# Fitting an antibody to the helical face of a DUF3227 protein

The target, a DUF3227 domain-containing protein from the TACK group of archaea, poses a problem of mixed chemistry. Its helices display hydrophobic side chains close to charged and polar ones. A binder has to cover the greasy surface while offering partners to any polar groups it takes away from water.

Target sequence: MLGVNVGDLLRKASEALGPSIHDVLKFHLRKNLGEDPFLVVEKNPRRFLDALMLTAGSENAVVYLKLLCIQLNKMGININETEFINAFKERKPDKLKKALGLT

Starting antibody Fv: VH: QVQLVQSGAEVKKPGSSVKVSCKASGYNFAYQFISWVRQAPGQGLEWMGRIVAAIDETNYAQKFQGRVTITADKSTSTAYMELSSLRSEDTAVYYCARRDIFDIGIDGIDYWGQGTTVTVSS VL: QSVLTQPPSASGTPGQRVTISCSGSSSNIGVEGVNWYQQLPGTAPKLLIYDNSNRPRGVPDRFSGSKSGTSASLAISGLQSEDEADYYCAAFDVSLSTWVFGGGIKLTVL

Folding the sequences together gives this model.
């Protein structure tokens, strides 16, 4: 837990989906945001979600977040899916940190 | 190369059910959207629903809610669509179609099965 | 009927530019990408345009798509006899949580 942050956890969960999903999505999100999307999510989950919806559409965005939830649970982080997804509606990371057990 | 091969034509009586299979070749079946679209004779395309096997999640058009069940078997890379309480209006060609969650932008290719004709007659 | 509205038919002559329209709403075309499908007689539909304006590999550049507000357009330049087909627009609808199609438009090449 010490030194672990939101961006690092979500990056690891996304990498576990494989390069055909993670690398493709990261490339397009980086192009949209102008910076590393997993650094953006640490500061502003809503900005990450908006970029994800713009890049992939709302259906794909929601499915991606559900896939992340599955990977986080496999990593031993006990995630409530609804709480996790709703935390991305916030411009501050407080609820997302809570959903990930970092607070 | 991705191919979608559907089960053969069916003739059914009103009130019965039909189950159409769609076997996908290639890889990443679990992370693909497998959608079902039908087309009545001389009519347009009608989206019925889809499944994403990796999250075992279905989404159905409201018109078919309660009559359609879409399932997937990851071990055989096969999706199924079952439509119950058949009526003559359900006579149509039924297609499965595949879309990768994020990969369509690279190839831009959407793969469709050959179609399965279901005829409902008394 | 269909959630997206298309005229039932259009026509053109070889070499012309034809524009095919699709009208939706703020819950679909206004906020989501539009796909276009071509269906030749007796065949399965084929993706022609995705996310408003992108062409899949193998689709000629004489096909182009655009979107303005809640309406989308497919343009076909240098019309050819093999372009005679049915054309469908489609988009995800966020209020219905489903994909929706237009009713289709039959393009005749005279």
């Amino acid at each position: 837990m010490l030194g672990v942050n939101v961006g690092d956890l979500l990056r690891k969960a996304s990498e576990a989906l494989g390069p055909s999903i993670h690398d493709v999505l990261k490339f397009h999100l980086r192009k949209n945001l102008g910076e590393d999307p997993f650094l953006v999510v640490e500061k502003n989950p809503r900005r990450f979600l908006d970029a994800l919806m713009l890049t992939a559409g709302s259906e794909n965005a929601v499915v991606y977040l559900k896939l992340l939830c599955i990977q986080l649970n496999k990593m031993g982080i006990n995630i409530n899916e609804t709480e996790f997804i709703n935390a991305f509606k916030e411009r501050k990371p407080d609820k997302l940190k809570k959903a990930l057990g970092l607070t | 190369q991705v191919q979608l091969v559907q089960s053969g034509a069916e003739v059914k009586k009103p009130g019965s059910s039909v189950k159409v299979s769609c076997k996908a070749s290639g890889y990443n079946f679990a992370y693909q959207f497998i959608s079902w679209v039908r087309q009545a004779p001389g009519q347009g395309l009608e989206w019925m629903g889809r499944i994403v096997a990796a999250i075992d999640e279905t989404n159905y058009a409201q018109k078919f809610q309660g009559r359609v069940t879409i399932t997937a078997d990851k071990s055989t890379s096969t999706a199924y669509m079952e439509l119950s309480s058949l009526r003559s209006e359900d006579t149509a060609v039924y297609y499965c179609a595949r879309r990768d969650i994020f990969d369509i932008g690279i190839d831009g290719i959407d793969y469709w099965g050959q179609g399965t004709t279901v005829t409902v007659s008394s | 009927q269909s959630v997206l509205t298309q005229p039932p038919s259009a026509s053109g002559t070889p070499g012309q530019r034809v524009t095919i329209s699709c009208s939706g709403s703020s819950s679909n075309i206004g906020v989501e990408g539009v796909n276009w499908y071509q269906q030749l007689p007796g065949t399965a539909p084929k993706l022609l345009i995705y996310d408003n304006s992108n062409r899949p590999r193998g689709v000629p550049d004489r096909f182009s798509g655009s979107k303005s507000g809640t309406s989308a357009s497919l343009a076909i330049s240098g019309l050819q006899s093999e372009d005679e087909a049915d054309y469908y627009c489609a988009a995800f609808d966020v209020s219905l949580s489903t994909w929706v199609f237009g009713g289709g438009i039959k393009l005749t090449v005279l």

All structures and binding effects described here are predicted by computation, and none is measured in a laboratory. Residues are numbered sequentially along each chain, without an antibody numbering scheme. Each step mutates the reference, meaning the best design so far, and is compared with it.

## Step 1: heavy R50K

Heavy Arg50, in CDR-H2, forms a salt bridge with target Glu59. With lysine in its place, predicted binding is far weaker, and the model finds no reliable way to dock the antibody. Lysine keeps the charge, so the reach or shape of arginine's guanidinium group probably matters. The starting design remains the reference.

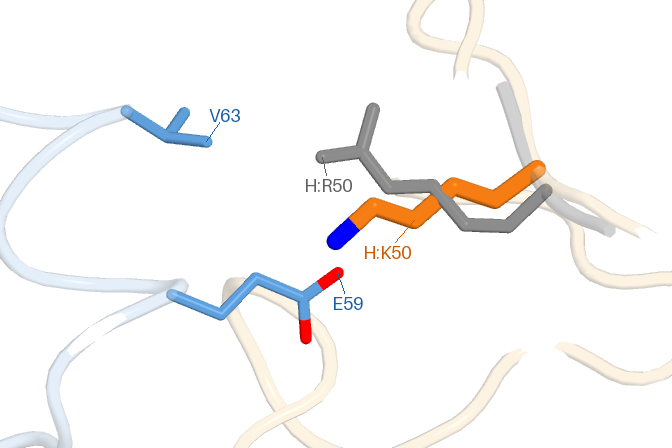
Heavy R50K laid onto the reference pose, with the old side chain gray, the new one orange, and target Glu59 and Val63 blue. Dashes in these pictures mark polar contacts in a single prediction; a bond that most other predictions lack is treated as absent in the text.

## Step 2: heavy R99K / light F92L

Heavy Arg99, in CDR-H3, also forms a salt bridge with target Glu59 and hydrogen-bonds to target Asn60. Light Phe92, in CDR-L3, rests against the same glutamate. Changing them to lysine and leucine is predicted to weaken binding, so neither is kept.

The lysine holds no steady contact, and the leucine only grazes target Ser58 and Glu59. Elsewhere, heavy Asn28 gains a hydrogen bond to target Ser20, while heavy Phe102 leaves target Ala56. A looser enclosure of the glutamate is the likely cost.

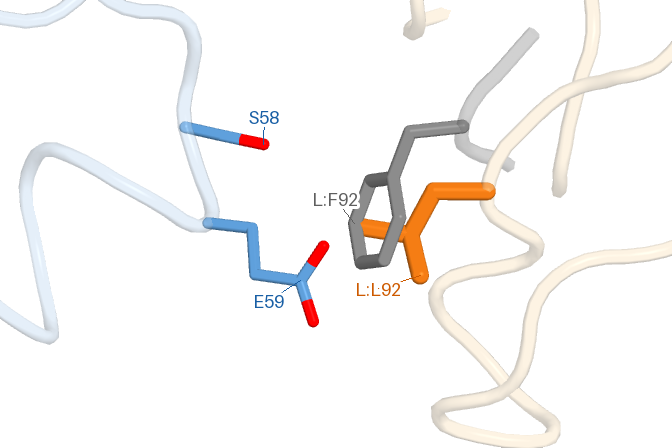
Light F92L beside target Ser58 and Glu59.

## Step 3: heavy Y31A/I106F

Heavy Tyr31, in CDR-H1, touches target Ile21 and shrinks to alanine. Heavy Ile106, in CDR-H3, touches target Val24 and grows to phenylalanine. The pair is expected to hurt badly and is dropped. No dependable complex emerges, so lost packing and added crowding both remain possible causes.

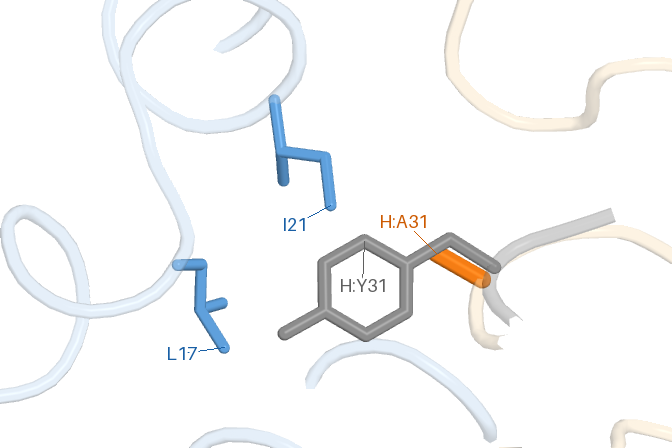
Heavy Y31A near target Leu17 and Ile21.

## Step 4: heavy R50S / light E32T

Serine replaces heavy Arg50, the partner of target Glu59, and threonine replaces light Glu32, which hydrogen-bonds from CDR-L1 to target Ser58. By the model, this variant is far less likely to bind, and it is discarded. Its placement is uncertain, but both new side chains may be too short to reach the old partners.

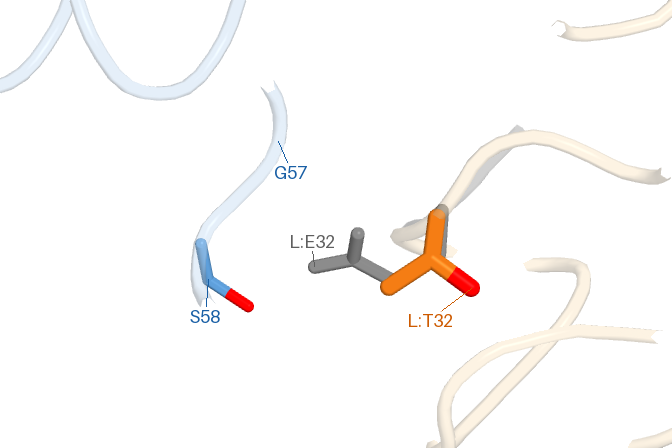
Light E32T laid onto the reference pose, with target Gly57 and Ser58.

## Step 5: heavy R50H

Histidine now takes the place of heavy Arg50 opposite target Glu59. Predicted binding falls sharply, with no trustworthy pose, and the reference stands. Histidine is shorter than arginine and mostly uncharged at neutral pH, so it probably cannot sustain the salt bridge.

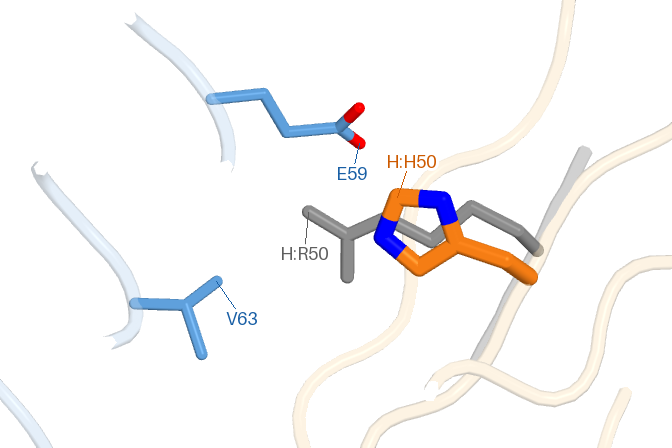
Heavy R50H with target Glu59 and Val63.

## Step 6: heavy F33S / light F92Y

Heavy Phe33, in CDR-H1, lies across target Glu59, Asn60 and Val63 and becomes serine. Light Phe92, against target Glu59, becomes tyrosine. Together they are predicted to weaken binding greatly and are set aside. The model cannot settle on a complex. Removing a broad ring is the more drastic change, though this step alone cannot assign blame.

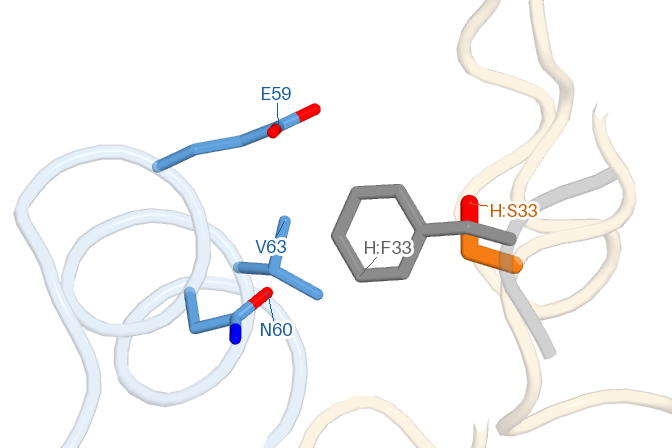
Heavy F33S with target Glu59, Asn60 and Val63.

## Step 7: heavy I55F / light E32R

Heavy Ile55, in CDR-H2, nestles among target Val63, Lys66, Leu67 and Ile70. It becomes phenylalanine, while light Glu32, the partner of target Ser58, becomes arginine. Expected binding is much weaker, and both mutations are left behind. With no credible pose to inspect, either an oversized ring or the charge reversal could be responsible.

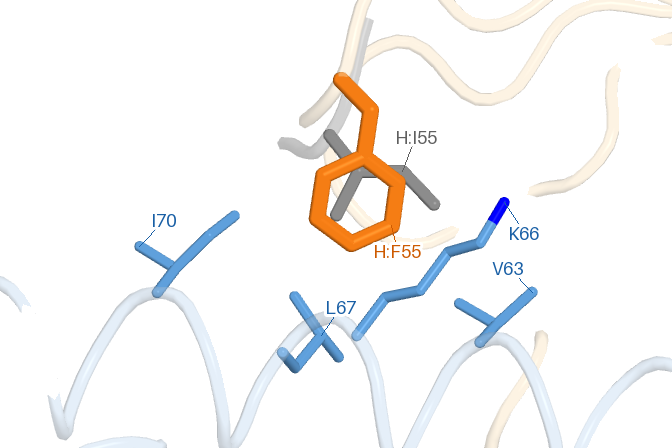
Heavy I55F among target Val63, Lys66, Leu67 and Ile70.

## Step 8: light F92Y

Light Phe92, against target Glu59, becomes tyrosine, this time alone. Predicted binding is stronger, and the variant becomes the reference.

The ring still rests on the glutamate, and heavy Ile104 now touches target His28. The added hydroxyl may suit the polar surroundings, although no new hydrogen bond to the target explains the gain. This result also points to heavy F33S as the likely problem in step 6.

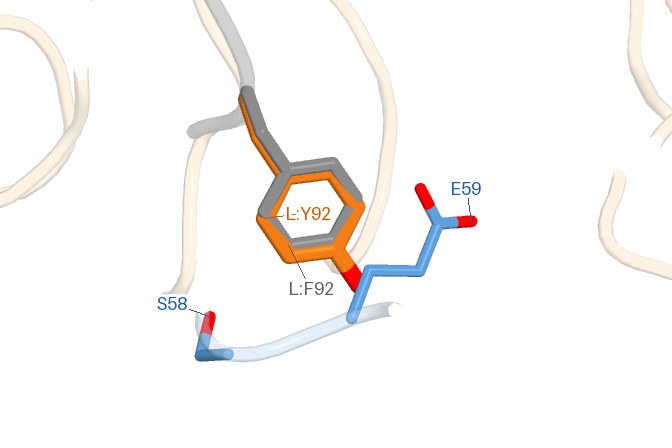
Light F92Y beside target Ser58 and Glu59.

## Step 9: heavy I101L/I104F

In CDR-H3, heavy Ile101 contacts target Asn60 and Val63, and heavy Ile104 contacts target His28. Replacing them with leucine and phenylalanine is expected to help, and both enter the reference.

Heavy Leu101 keeps those neighbors, makes a backbone hydrogen bond to target Asn60, and also reaches target Ile21 and Tyr64. Heavy Phe104 spreads over target Val24, His28 and Thr55, while heavy Asn28 hydrogen-bonds to target Ser20. Broader hydrophobic coverage is a plausible reason, but neither mutation can take sole credit.

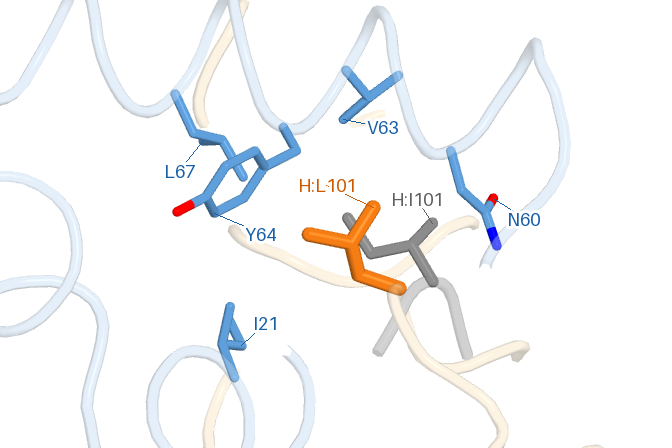
Heavy I101L with target Ile21, Asn60, Val63, Tyr64 and Leu67.

## Step 10: heavy I55Q/F104K

Glutamine replaces heavy Ile55 amid target Val63, Lys66, Leu67 and Ile70, and lysine replaces heavy Phe104 over target Val24, His28 and Thr55. The model makes binding far less likely, so the reference is unchanged.

The glutamine hydrogen-bonds to the backbone of target Val63 and still touches Lys66 and Leu67, but loses Ile70. The lysine merely brushes target Ala56. A new hydrogen bond apparently cannot repay the loss of nonpolar packing.

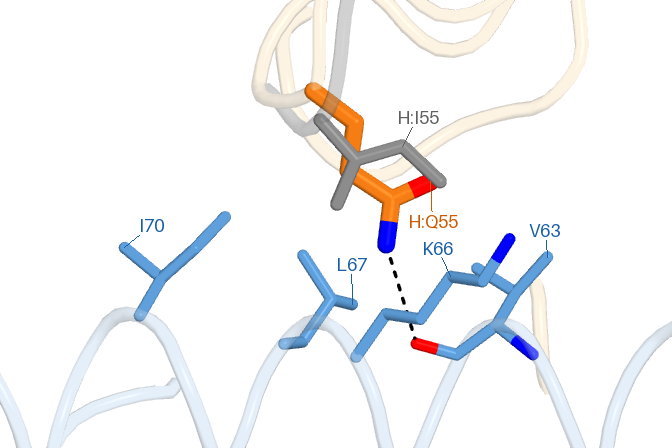
Heavy I55Q among target Val63, Lys66, Leu67 and Ile70.

## Step 11: heavy F104L

Heavy Phe104, covering target Val24, His28 and Thr55, becomes leucine. Predicted binding is about the same, and phenylalanine stays.

The leucine only skims target Val24, but heavy Phe102 picks up that residue and heavy Val52 meets target Val63. These adjustments may compensate, which suggests that the ring at heavy position 104 is dispensable.

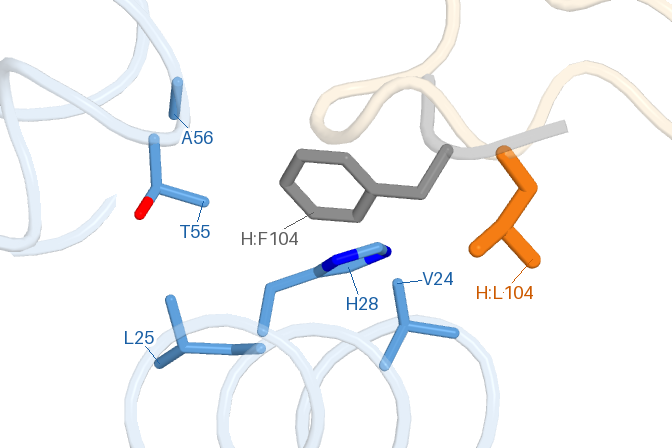
Heavy F104L with target Val24, Leu25, His28, Thr55 and Ala56.

## Step 12: heavy Y31N/I106L

Heavy Tyr31, now against target Leu17, Ile21 and Leu67, becomes asparagine. Heavy Ile106, currently without a stable contact, becomes leucine. This combination is expected to hurt and is not adopted.

The asparagine retains only target Leu67. The leucine reaches target Val24 and heavy Val52 meets target Val63, but heavy Phe104 loses target Val24 and Thr55. As in step 3, losing the tyrosine ring may be costly, though heavy position 106 changes both times.

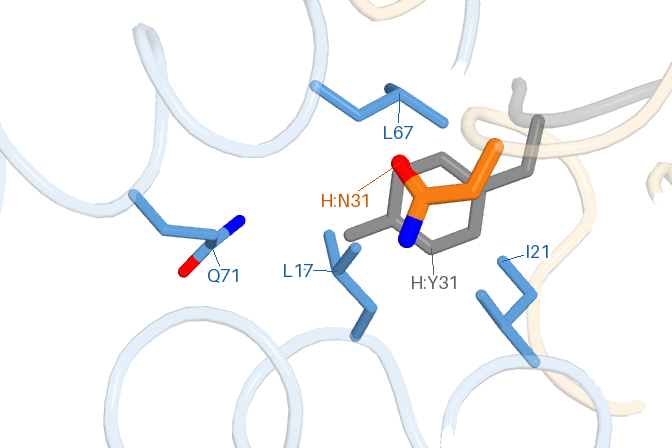
Heavy Y31N with target Leu17, Ile21, Leu67 and Gln71.

## Step 13: heavy F102Q / light E32T

Heavy Phe102, in CDR-H3, sits among target Ile21, Leu25, Ala56 and Tyr64 and becomes glutamine. Light Glu32, bonded to target Ser58, becomes threonine. Computed binding is far weaker, no convincing complex forms, and the pair is rejected. An amide probably suits this greasy patch poorly, but the light-chain mutation may contribute too.

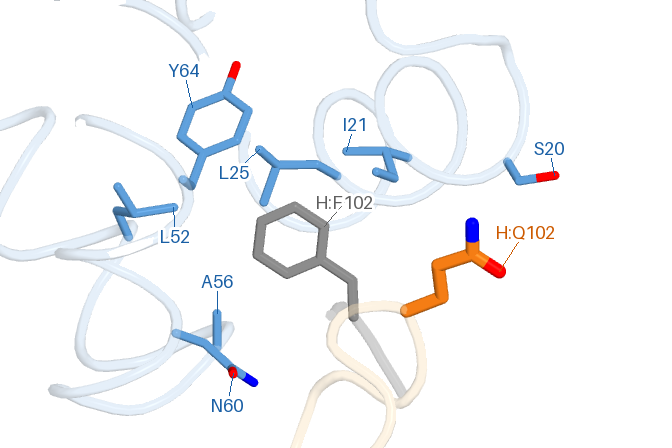
Heavy F102Q with target residues including Ile21, Leu25, Ala56 and Tyr64.

## Step 14: heavy R50I / light W99H

Target Glu59 has a salt bridge with heavy Arg50 and a hydrogen bond from light Trp99 in CDR-L3. Swapping these for isoleucine and histidine is predicted to weaken binding severely, so both originals remain. The pose is unresolved, but isoleucine offers a carboxylate neither charge nor hydrogen bonds, which may account for much of the loss.

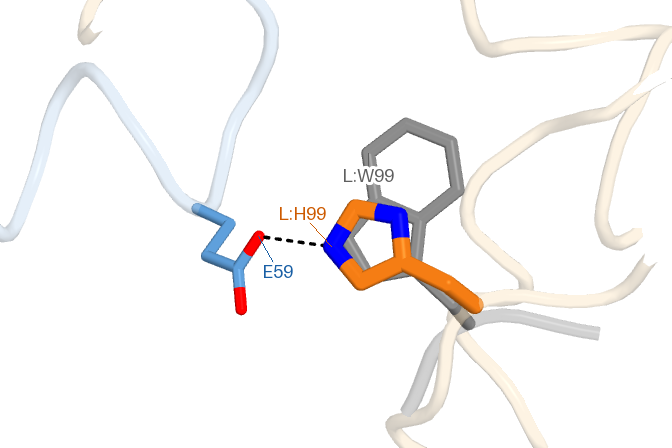
Light W99H beside target Glu59.

## Step 15: heavy Y27N/D107K

Neither heavy Tyr27 in CDR-H1 nor heavy Asp107 in CDR-H3 touches the target consistently. With asparagine and lysine in their places, the antibody is more likely to bind, by the model, and becomes the reference.

The asparagine makes no steady contact, while the lysine lies against target Thr55 and Ala56. Heavy Ile106 gains target Leu25 and His28. Heavy Phe104 trades its packing against target Val24 and His28 for a backbone hydrogen bond to that histidine, and heavy Leu101 loses target Tyr64. No new salt bridge appears, so the benefit may come from a resettled CDR-H3, with each mutation's share unknown.

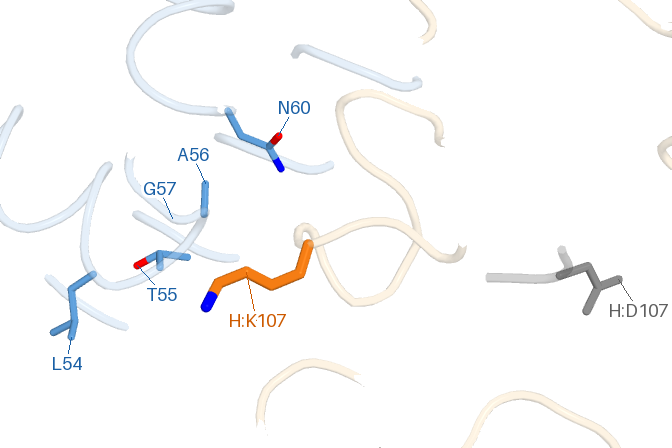
Heavy D107K, with the earlier binder laid onto the new pose, near target Leu54, Thr55, Ala56, Gly57 and Asn60.

## Step 16: heavy R99M/F102T

Methionine replaces heavy Arg99, the partner of target Glu59 and Asn60. Threonine replaces heavy Phe102 among target Ile21, Leu25, Ala56 and Tyr64. A large loss of binding is predicted, and the reference holds.

The methionine touches target Glu59 without pairing its charge, and the threonine reaches only target Ser20 and Ile21. Heavy Phe104 gains target Val24, Leu25 and Ala56, but heavy Leu101 loses target Ile21, Val63 and its backbone bond to Asn60. The loop seems to lose a polar and a hydrophobic anchor at once.

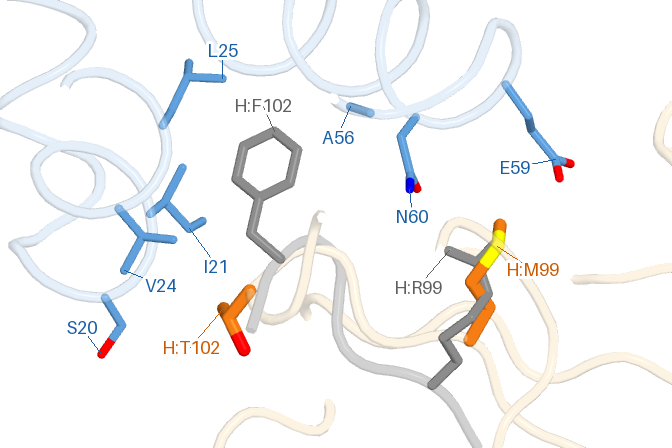
Heavy R99M/F102T with target Ser20, Ile21, Val24, Leu25, Ala56, Glu59 and Asn60.

## The resulting design

The best design is the one from step 15, carrying heavy Y27N/I101L/I104F/D107K and light F92Y. Its predicted binding is far stronger than the starting antibody's, and its interface is modelled with confidence.

Final sequence: VH: QVQLVQSGAEVKKPGSSVKVSCKASGNNFAYQFISWVRQAPGQGLEWMGRIVAAIDETNYAQKFQGRVTITADKSTSTAYMELSSLRSEDTAVYYCARRDLFDFGIKGIDYWGQGTTVTVSS VL: QSVLTQPPSASGTPGQRVTISCSGSSSNIGVEGVNWYQQLPGTAPKLLIYDNSNRPRGVPDRFSGSKSGTSASLAISGLQSEDEADYYCAAYDVSLSTWVFGGGIKLTVL

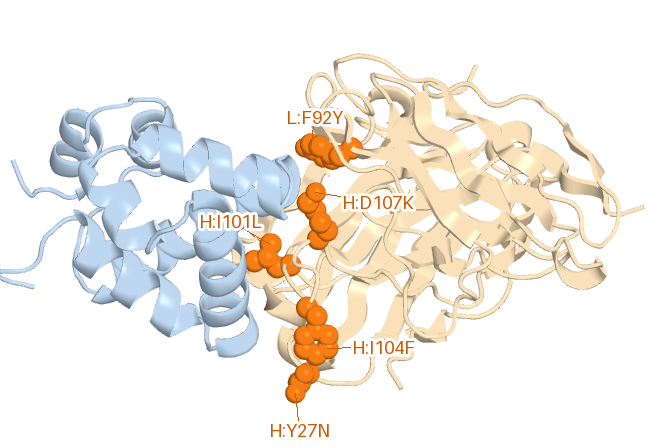
The final complex, with the target pale blue, the binder pale orange and the mutated side chains as orange spheres.

## What this target wants from a binder

The predictions favor enclosing target Glu59 with arginines at heavy 50 and 99, an aromatic ring at heavy 33, tyrosine at light 92 and tryptophan at light 99. The evidence is clearest for heavy Arg50, where even lysine is a poor substitute. Nearby, the best design pairs light Glu32 with target Ser58 and heavy Glu57 with target Lys66, though neither pairing is tested alone.

On the nonpolar surface, they favor isoleucine at heavy 55, leucine at heavy 101 and rings at heavy 31 and 102, all inferred from paired mutations. Heavy 104 accepts phenylalanine or leucine, and heavy Ile106 adds packing beside it. Lysine at heavy 107 is favored together with asparagine at heavy 27.

The model argues against stripping the target glutamate of its partners or replacing hydrophobic contacts with small or polar side chains. Its predicted gains come from keeping that core chemistry and refining the fit around it.